# Fitting a nanobody to a restriction endonuclease

Our target was a restriction endonuclease from Subdoligranulum sp. APC924/74, possibly a single domain of it: MQNKLAAVDAMDGHEFEYFCAELLKENGFVNVEVTQASGDFGVDVLAEKDGVTYAVQCKCYSDKVGNHAVQEATSGAQYYHRMVAVVLTNSTFTPAAIETAQKTNVLLWDREKLKEMMA

We began with this 118-residue nanobody: QVQLQESGGGLVQPGGSLRLSCAASGSTSSIAIMGWYRQVPGKERELVATIFNDGRTHFADSARGRFTISRGNAKNTVYLQMNNLKPEDTAVYYCWSLRIFYDLDGTWGQGTQVTVSS

Here is the predicted structure of the unmutated complex.
């Protein structure tokens, strides 16, 4: 597990987006699609599971992920007409990000969740 | 963790109504979405309706216009009001919840049987 995580931590954002897309497929998500890499619309991966549609913002950071990523995920979910906004990271979230996510119903998949998906 | 308990299922004639209830207990403050699935034996579970903490709702085509979903005062209870029921609505109905930080599949109740028959 630690060698796999070290490889993930070394990814750039583009590599991480495609890694997350494959990881979602391995975890039973369907209709998985990497969005245009321009970053204009706040989410990187679209997916579906059990009839629920997801818009996923992927952040590969060494530092904690802030509430700006949560705001981007919310906007991207609206743009792509997705039911659920998600921020998926190899890291953890700031208290501000957690508070924002709770108020805006954004799912936060942190490093522990990523490890769970990779198992 | 979250536990979900459904109630309100039963036998009803075509055209009738039922109200399903789902009570959540445990770590409920982190729940972002609650909803209902249904399953006919030998078939996959089918999404029926969802409701978010902020009141947003989503309905499957088969439920739209006949079913409504709502949340109780404490936001730990979700109701599915099913009107104009048809024999094809016969299924086990499962409450489902999804938390912000927890597993991808969410949490499922044990199910409650709805039977629509004359």
């Amino acid at each position: 597990m630690q060698n796999k995580l070290a490889a993930v931590d070394a990814m750039d954002g583009h590599e991480f987006e495609y890694f997350c897309a494959e990881l979602l497929k391995e975890n039973g998500f369907v209709n998985v699609e990497v969005t245009q890499a321009s970053g204009d619309f706040g989410v990187d991966v679209l997916a579906e599971k059990d009839g629920v549609t997801y818009a996923v913002q992927c952040k590969c950071y060494s530092d904690k992920v802030g509430n700006h990523a949560v705001q981007e995920a919310t906007s991207g979910a609206q743009y792509y007409h997705r039911m659920v906004a998600v921020v998926l990271t190899n890291s953890t979230f700031t208290p501000a990000a957690i508070e924002t996510a709770q108020k805006t119903n954004v799912l936060l998949w942190d490093r522990e969740k990523l490890k769970e998906m990779m198992a | 963790q979250v536990q979900l308990q459904e109630s309100g299922g039963g036998l009803v004639q075509p055209g009738g109504s039922l109200r399903l209830s789902c009570a959540a207990s445990g770590s409920t403050s982190s729940i972002a979405i609650m909803g209902w699935y249904r399953q006919v034996p030998g078939k996959e579970r089918e999404l029926v309706a969802t409701i978010f903490n902020d009141g947003r709702t989503h309905f499957a085509d088969s439920a739209r216009g006949r079913f409504t979903i709502s949340r109780g005062n404490a936001k730990n209870t979700v109701y599915l009001q099913m009107n104009n029921l048809k024999p094809e609505d016969t299924a086990v109905y499962y409450c489902w919840s999804l938390r912000i930080f927890y597993d991808l599949d969410g949490t499922w109740g044990q199910g409650t049987q709805v039977t629509v028959s004359s």

The site centred on target strand residues L107, L108 and W109, with helices contributing N27, I98, A101, Q102, E112, K113 and M117, and loops contributing D50, M83, N105 and D110. The binder's CDR3 lay along the strand, its CDR2 met target M83 and V84, and its CDR1 touched target N105. Numbering is sequential along each chain and follows no antibody scheme.

All the structures were computed, so take every effect on binding as a prediction, not a measurement. At each step, a script mutated the best design so far, which we'll call the incumbent.

## Step 1: I100->V

I100->V shortened a CDR3 side chain that rested against target Q102 and L108. With this mutation applied, predicted binding stayed about the same.

Valine kept the backbone hydrogen bond with target L108 but gave up both packing contacts, which suggested that isoleucine had gained little from them. The starting design remained the incumbent.

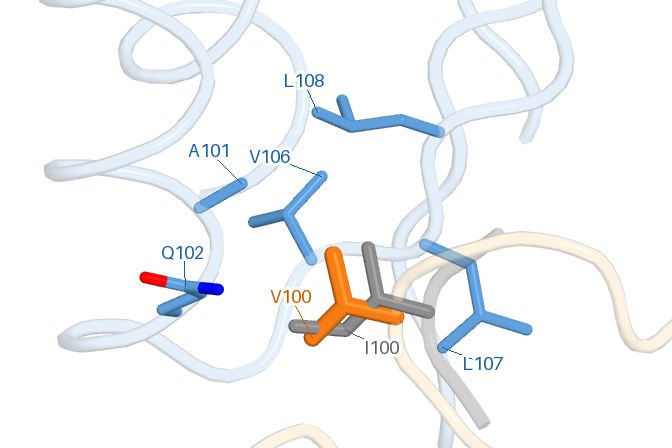
Binder I100->V beside target A101, Q102 and L108, with the old side chain gray, the new one orange and target residues blue. Throughout, dashed lines are the polar contacts of just the one model drawn; only those that persist from model to model count as bonds in the text.

## Step 2: D103->Q

D103->Q exchanged an acid for a longer, neutral amide at a CDR3 position that only grazed target K113. For this variant, modelled binding was essentially unchanged.

Glutamine brushed target W109 and K113 without engaging either. The charge seemed to matter little in this setting, and we kept aspartate.

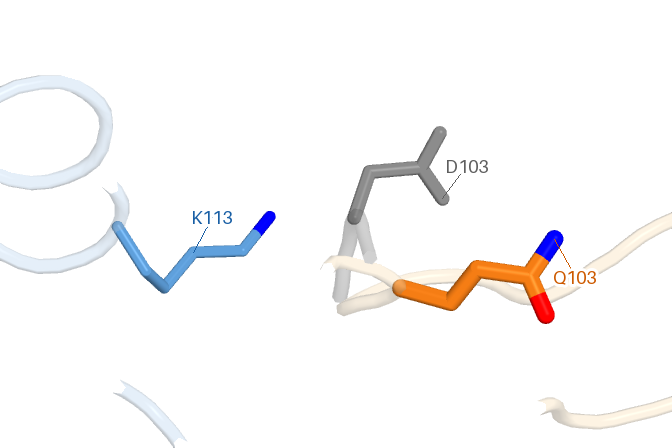
Binder D103->Q near target K113.

## Step 3: D105->Y

D105->Y replaced a CDR3 aspartate that formed a salt bridge with target K49. Engineered into the incumbent, the mutation tightened predicted binding.

Tyrosine hydrogen-bonded to target N27 and lay against both N27 and K49. Elsewhere, binder I100 picked up target A101, while binder L104 lost its packing with target N27 and F29. A ring can lie along lysine's hydrocarbon stem while its hydroxyl finds a polar partner, and that combination plausibly outweighed the salt bridge. We carried Y105 forward.

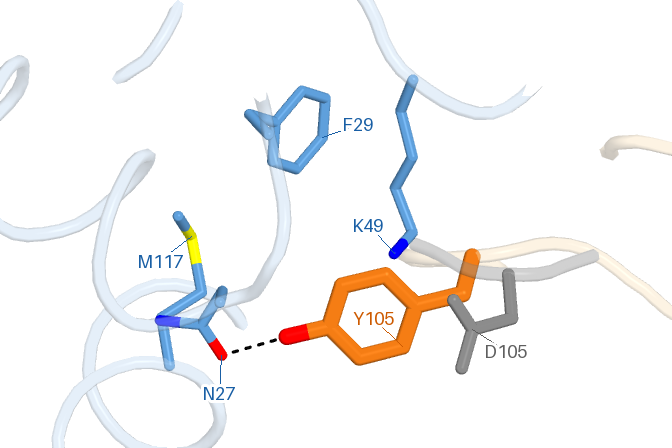
Binder D105->Y among target N27, F29, K49 and M117.

## Step 4: T50->I

Over in CDR2, T50->I put a hydrophobic side chain where threonine now only skimmed target M83. With isoleucine in place, binding was expected to persist much as before.

The new residue also just skimmed M83, and binder W96 lost its contact with target V52. The added hydrocarbon apparently found nothing more to cover, so threonine stayed.

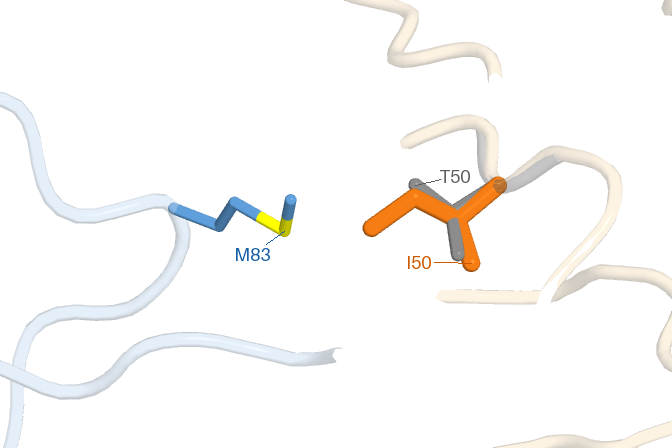
Binder T50->I next to target M83.

## Step 5: Y102->R

Back in CDR3, Y102->R placed a long, positive side chain where tyrosine made only glancing contact with target K113. For this variant, predicted binding improved greatly.

Arginine formed a salt bridge with target D110 and packed against D110, E112 and K113. Its backbone hydrogen-bonded to target K113 and to the backbone of L108. Its neighbours joined in: binder F101 reached target D110, the backbone of binder D103 bonded to target W109, and binder L104 regained target N27. The likely explanation was that pairing with this acidic patch seated the whole loop. R102 joined Y105 in the incumbent.

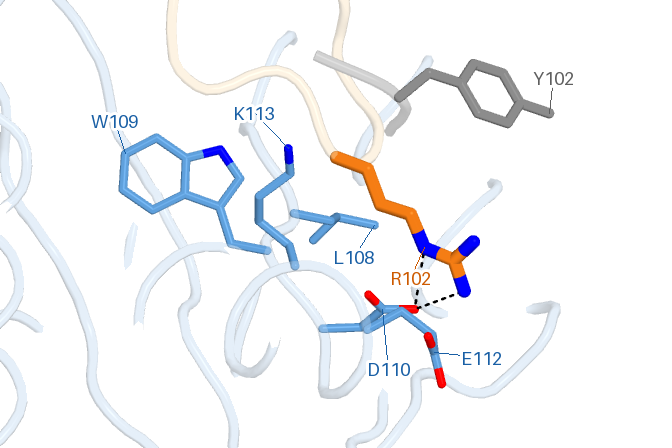
Binder Y102->R with target L108, D110, E112 and K113.

## Step 6: I100->F

I100->F brought an aromatic ring to the position where isoleucine now touched target A101 and Q102. Built into the incumbent, the mutation strengthened computed binding.

Phenylalanine kept those contacts and the backbone bond with target L108, and added packing against target I98 and L108. Binder F101 traded target D110 for I98, and the backbone of binder S29 bonded to target Q102. The ring probably filled the space between helix and strand more completely. The incumbent now carried F100, R102 and Y105.

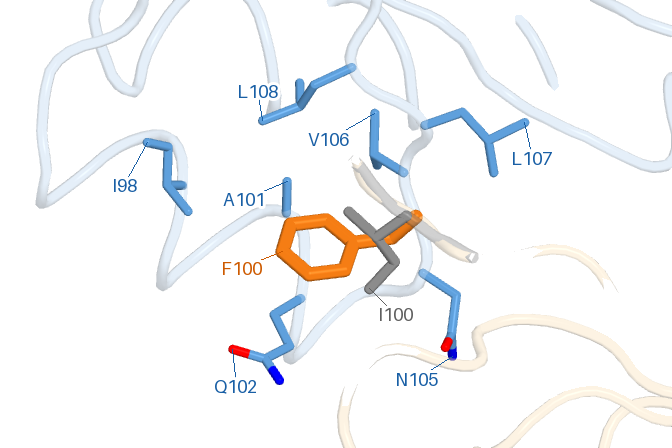
Binder I100->F beside target I98, A101, Q102 and L108.

## Step 7: R102->Y

R102->Y restored tyrosine where arginine had been contacting target L108, D110, E112 and K113. When this mutation was applied, predicted binding weakened sharply.

Tyrosine scarcely reached K113. Binder S29, A32 and I33 in CDR1 all lost contacts, although others appeared, including those of binder N53 and D54 with target N105. Even with F100 present, the interface seemed to depend on arginine, which we retained.

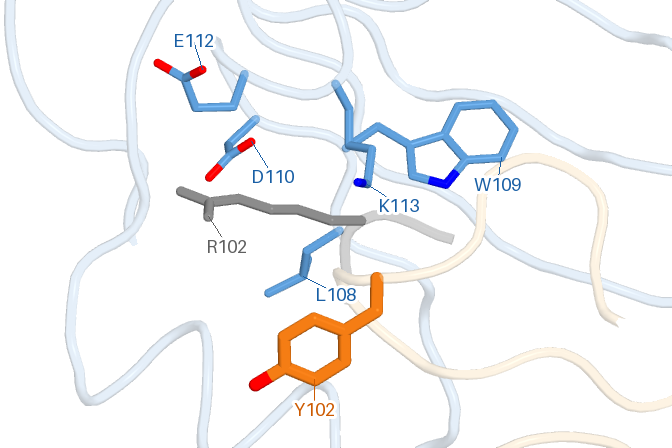
Binder R102->Y with target L108, D110, E112 and K113.

## Step 8: D103->Y

D103->Y put a large ring on the binder residue whose backbone hydrogen-bonded to target W109. For this variant, binding was predicted to deteriorate severely.

The model gave no reliable placement for the binder, so we had no new contacts to interpret. A bulky ring might have disturbed the loop's shape, though that was only a guess. The incumbent kept D103.

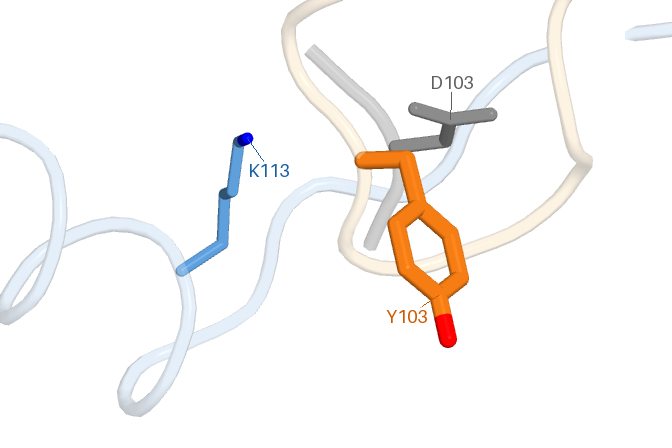
Binder D103->Y near target K113.

## Step 9: R102->K

R102->K swapped one positive side chain for another at the salt bridge with target D110. Introduced into the incumbent, the mutation greatly loosened modelled binding.

Lysine kept only the backbone hydrogen bond to target K113. The salt bridge, the packing and the backbone pairing with target L108 disappeared, and contacts shifted in CDR1 and CDR2. So charge alone appeared insufficient: arginine's longer reach and flat guanidinium group, with its several hydrogen-bond donors, probably mattered too. R102 stayed.

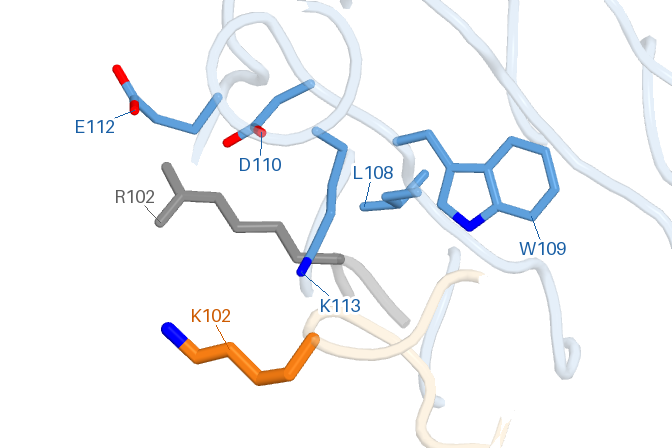
Binder R102->K alongside target L108, D110, E112 and K113.

## Step 10: N53->Q

N53->Q added one carbon to a CDR2 amide that lightly touched target N105. With that mutation made, computed binding held roughly steady.

Glutamine touched N105 just as lightly. This looked like a position on the rim, where extra length bought nothing, and the incumbent stood.

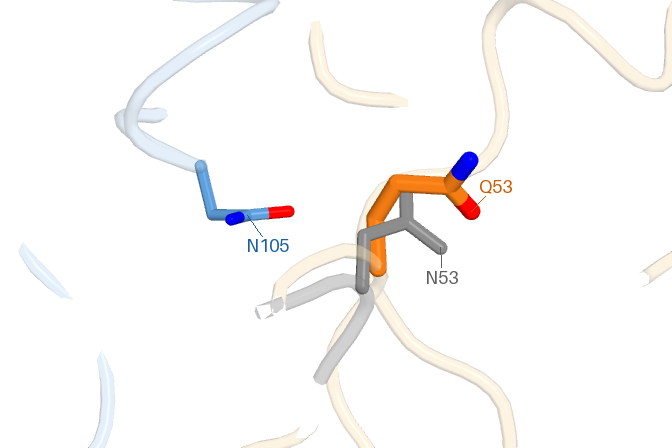
Binder N53->Q next to target N105.

## Step 11: D103->F

D103->F placed a nonpolar ring where the binder's backbone bonded to target W109. For this variant, predicted binding fell steeply, and we kept aspartate.

Again there was no trustworthy pose to explain the result. Since phenylalanine and tyrosine fared alike, ring bulk was a likelier cause than the hydroxyl. Glutamine had been tolerated, but before R102 arrived, so we could not exclude a role for aspartate's charge in the present loop.

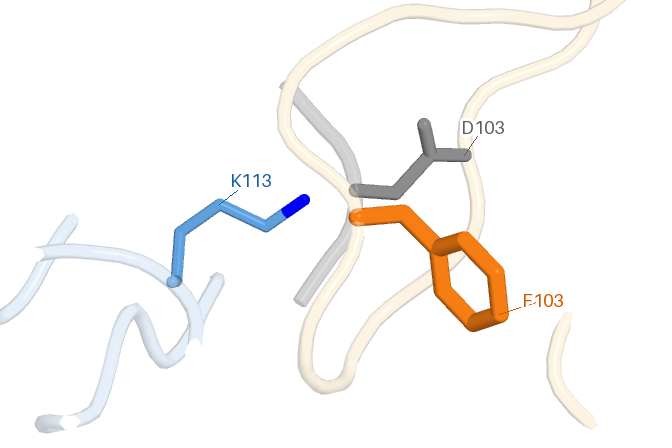
Binder D103->F near target K113.

## Step 12: R102->F

R102->F set a hydrophobic ring where arginine lay against target D110, E112 and K113. Engineered into the incumbent, the mutation made predicted binding far weaker.

Only the backbone bond to target K113 survived at this position. Binder F101 gained target Q102, but binder S29, A32 and I33 lost their contacts. Phenylalanine is flat, like arginine's tip, yet presumably had little to offer an acidic patch. Arginine remained.

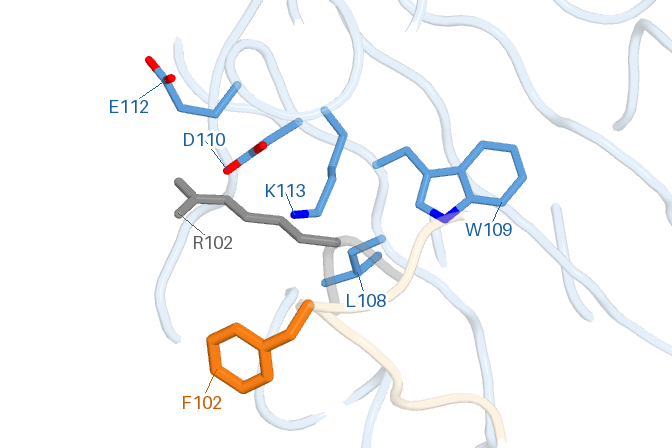
Binder R102->F with target L108, D110, E112 and K113.

## Step 13: R102->H

R102->H substituted a small polar ring for the arginine paired with target D110. When histidine went in, the hold on the target was expected to weaken greatly.

Histidine likewise retained just the backbone bond to target K113. Binder F100 picked up target N105 and V106, while binder S29, A32 and L47 lost contacts. Being shorter and mostly uncharged at neutral pH, histidine probably could not reproduce the salt bridge. The incumbent was unchanged.

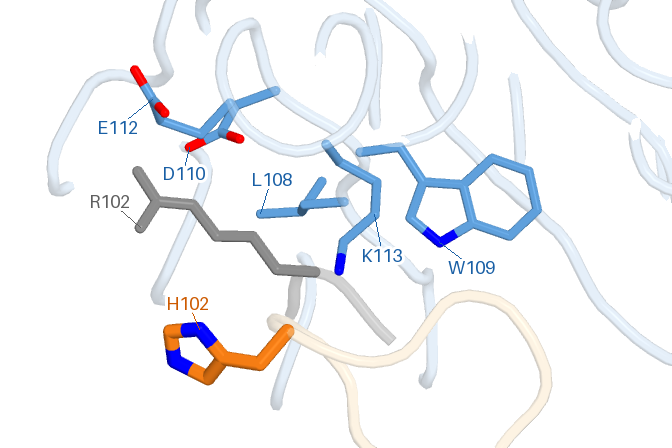
Binder R102->H beside target L108, D110, E112 and K113.

## Step 14: R102->T

R102->T put a short, branched side chain where arginine spanned target D110, E112 and K113. For this variant, modelled binding deteriorated sharply.

The backbone bond to target K113 was again all that remained there, and binder S29, A32 and R56 lost contacts. Small, aromatic and positive replacements had now all fallen far short, which pointed to a specific fit between arginine and this patch. We kept R102.

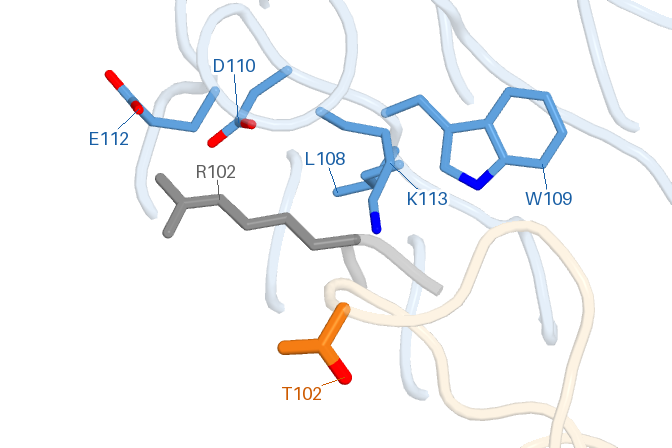
Binder R102->T alongside target L108, D110, E112 and K113.

## Step 15: F52->I

In CDR2, F52->I replaced a ring resting on target M83 and V84 with a branched aliphatic side chain. Placed in the incumbent, the mutation roughly preserved predicted binding.

Isoleucine leaned on target N105 instead. Binder I33 lost target V84, and binder R56 lost its hydrogen bond to the backbone of target M83. Either the new contact compensated or the old ones were worth little. With no clear gain, F52 stayed.

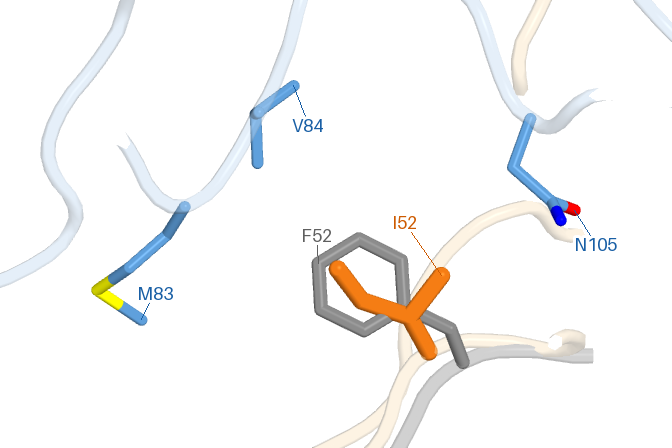
Binder F52->I among target M83, V84 and N105.

## Step 16: F100->L

F100->L exchanged the ring touching target I98, A101, Q102 and L108 for another hydrophobic side chain. With this mutation applied, computed binding became much weaker.

Leucine kept most of those contacts and the backbone bond with L108, but missed target I98. Binder S29 and A32 also lost their contacts. The ring's reach and breadth probably mattered, although these modest changes did not fully explain so large a drop. We retained F100.

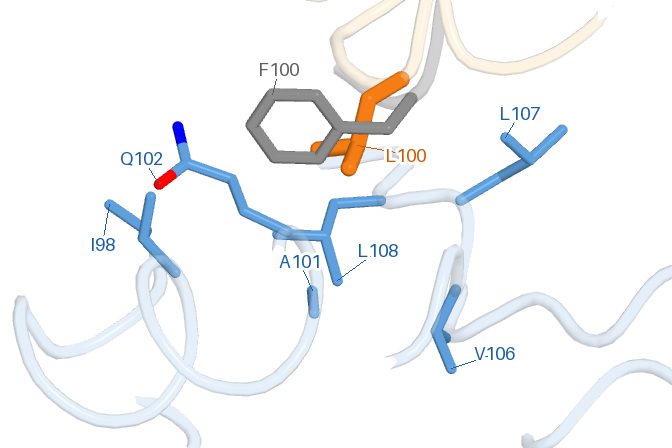
Binder F100->L beside target I98, A101, Q102 and L108.

## Step 17: F52->Y

F52->Y added a hydroxyl to the CDR2 ring that sat against target M83 and V84. For this variant, predicted binding declined.

Tyrosine still touched M83 and hydrogen-bonded to its backbone, but it left V84, and binder R56 lost its own bond to target M83. Isoleucine had shed the same contacts without penalty, so those losses alone were no explanation. Perhaps the hydroxyl was costly to accommodate. Phenylalanine stayed.

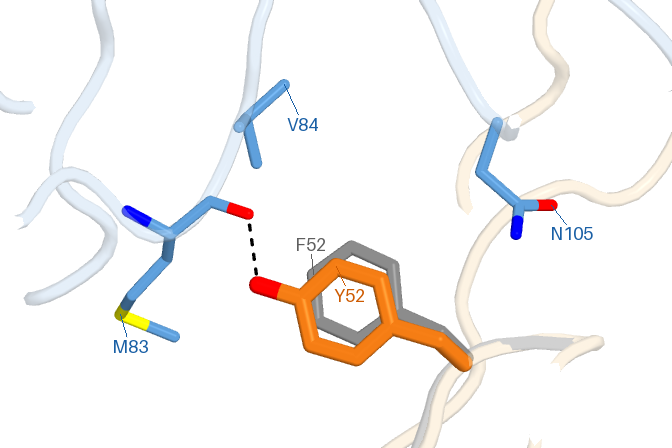
Binder F52->Y among target M83, V84 and N105.

## Step 18: L104->M

L104->M introduced a longer, more flexible side chain where leucine nestled against target N27, F29, W109 and M117. Engineered into the incumbent, the mutation left predicted binding about the same.

Methionine kept those partners and added target K113, while binder R102 lost its backbone bond to that lysine. The pocket seemed to accept either hydrophobic residue, and we kept leucine.

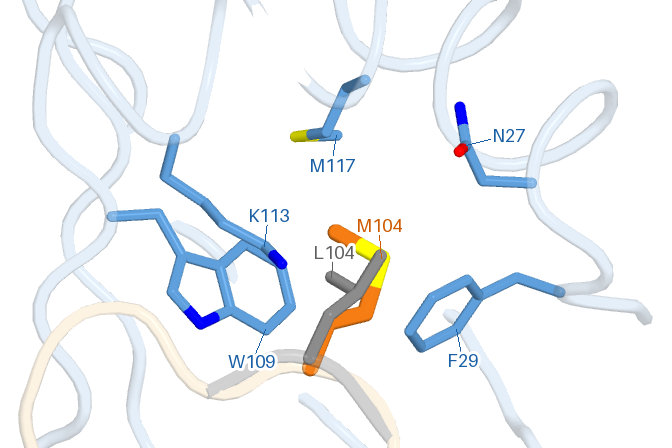
Binder L104->M with target N27, F29, W109, K113 and M117.

## What this target wants from a binder

The best design was I100->F/Y102->R/D105->Y, with a confidently modelled interface and far better predicted binding than the start: QVQLQESGGGLVQPGGSLRLSCAASGSTSSIAIMGWYRQVPGKERELVATIFNDGRTHFADSARGRFTISRGNAKNTVYLQMNNLKPEDTAVYYCWSLRFFRDLYGTWGQGTQVTVSS

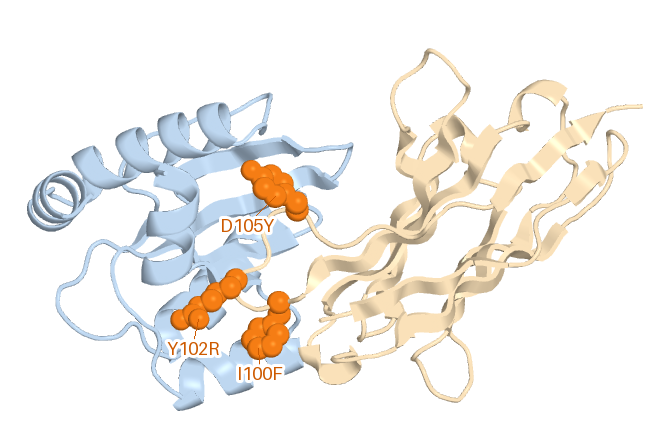
The whole final complex, with the target pale blue, the binder pale orange and the side chains that differ from the start as orange spheres.

The predictions favored a CDR3 that paired its backbone with target L108 and anchored side chains around that strand. Above all, they favored arginine at binder position 102, facing target D110 and E112. They also favored phenylalanine at binder 100, reaching target I98, and tyrosine at binder 105, against target N27 and K49. Leucine or methionine served at binder 104, beside target F29, W109 and M117.

In the binder's CDR2, the mutations tried at 50 and 53 made little predicted difference, and 52 accepted either phenylalanine or isoleucine. The binder choices that the predictions argued against were tyrosine at 52, a smaller aliphatic residue in place of F100, tyrosine or phenylalanine at 103, and every replacement tried for R102, even lysine.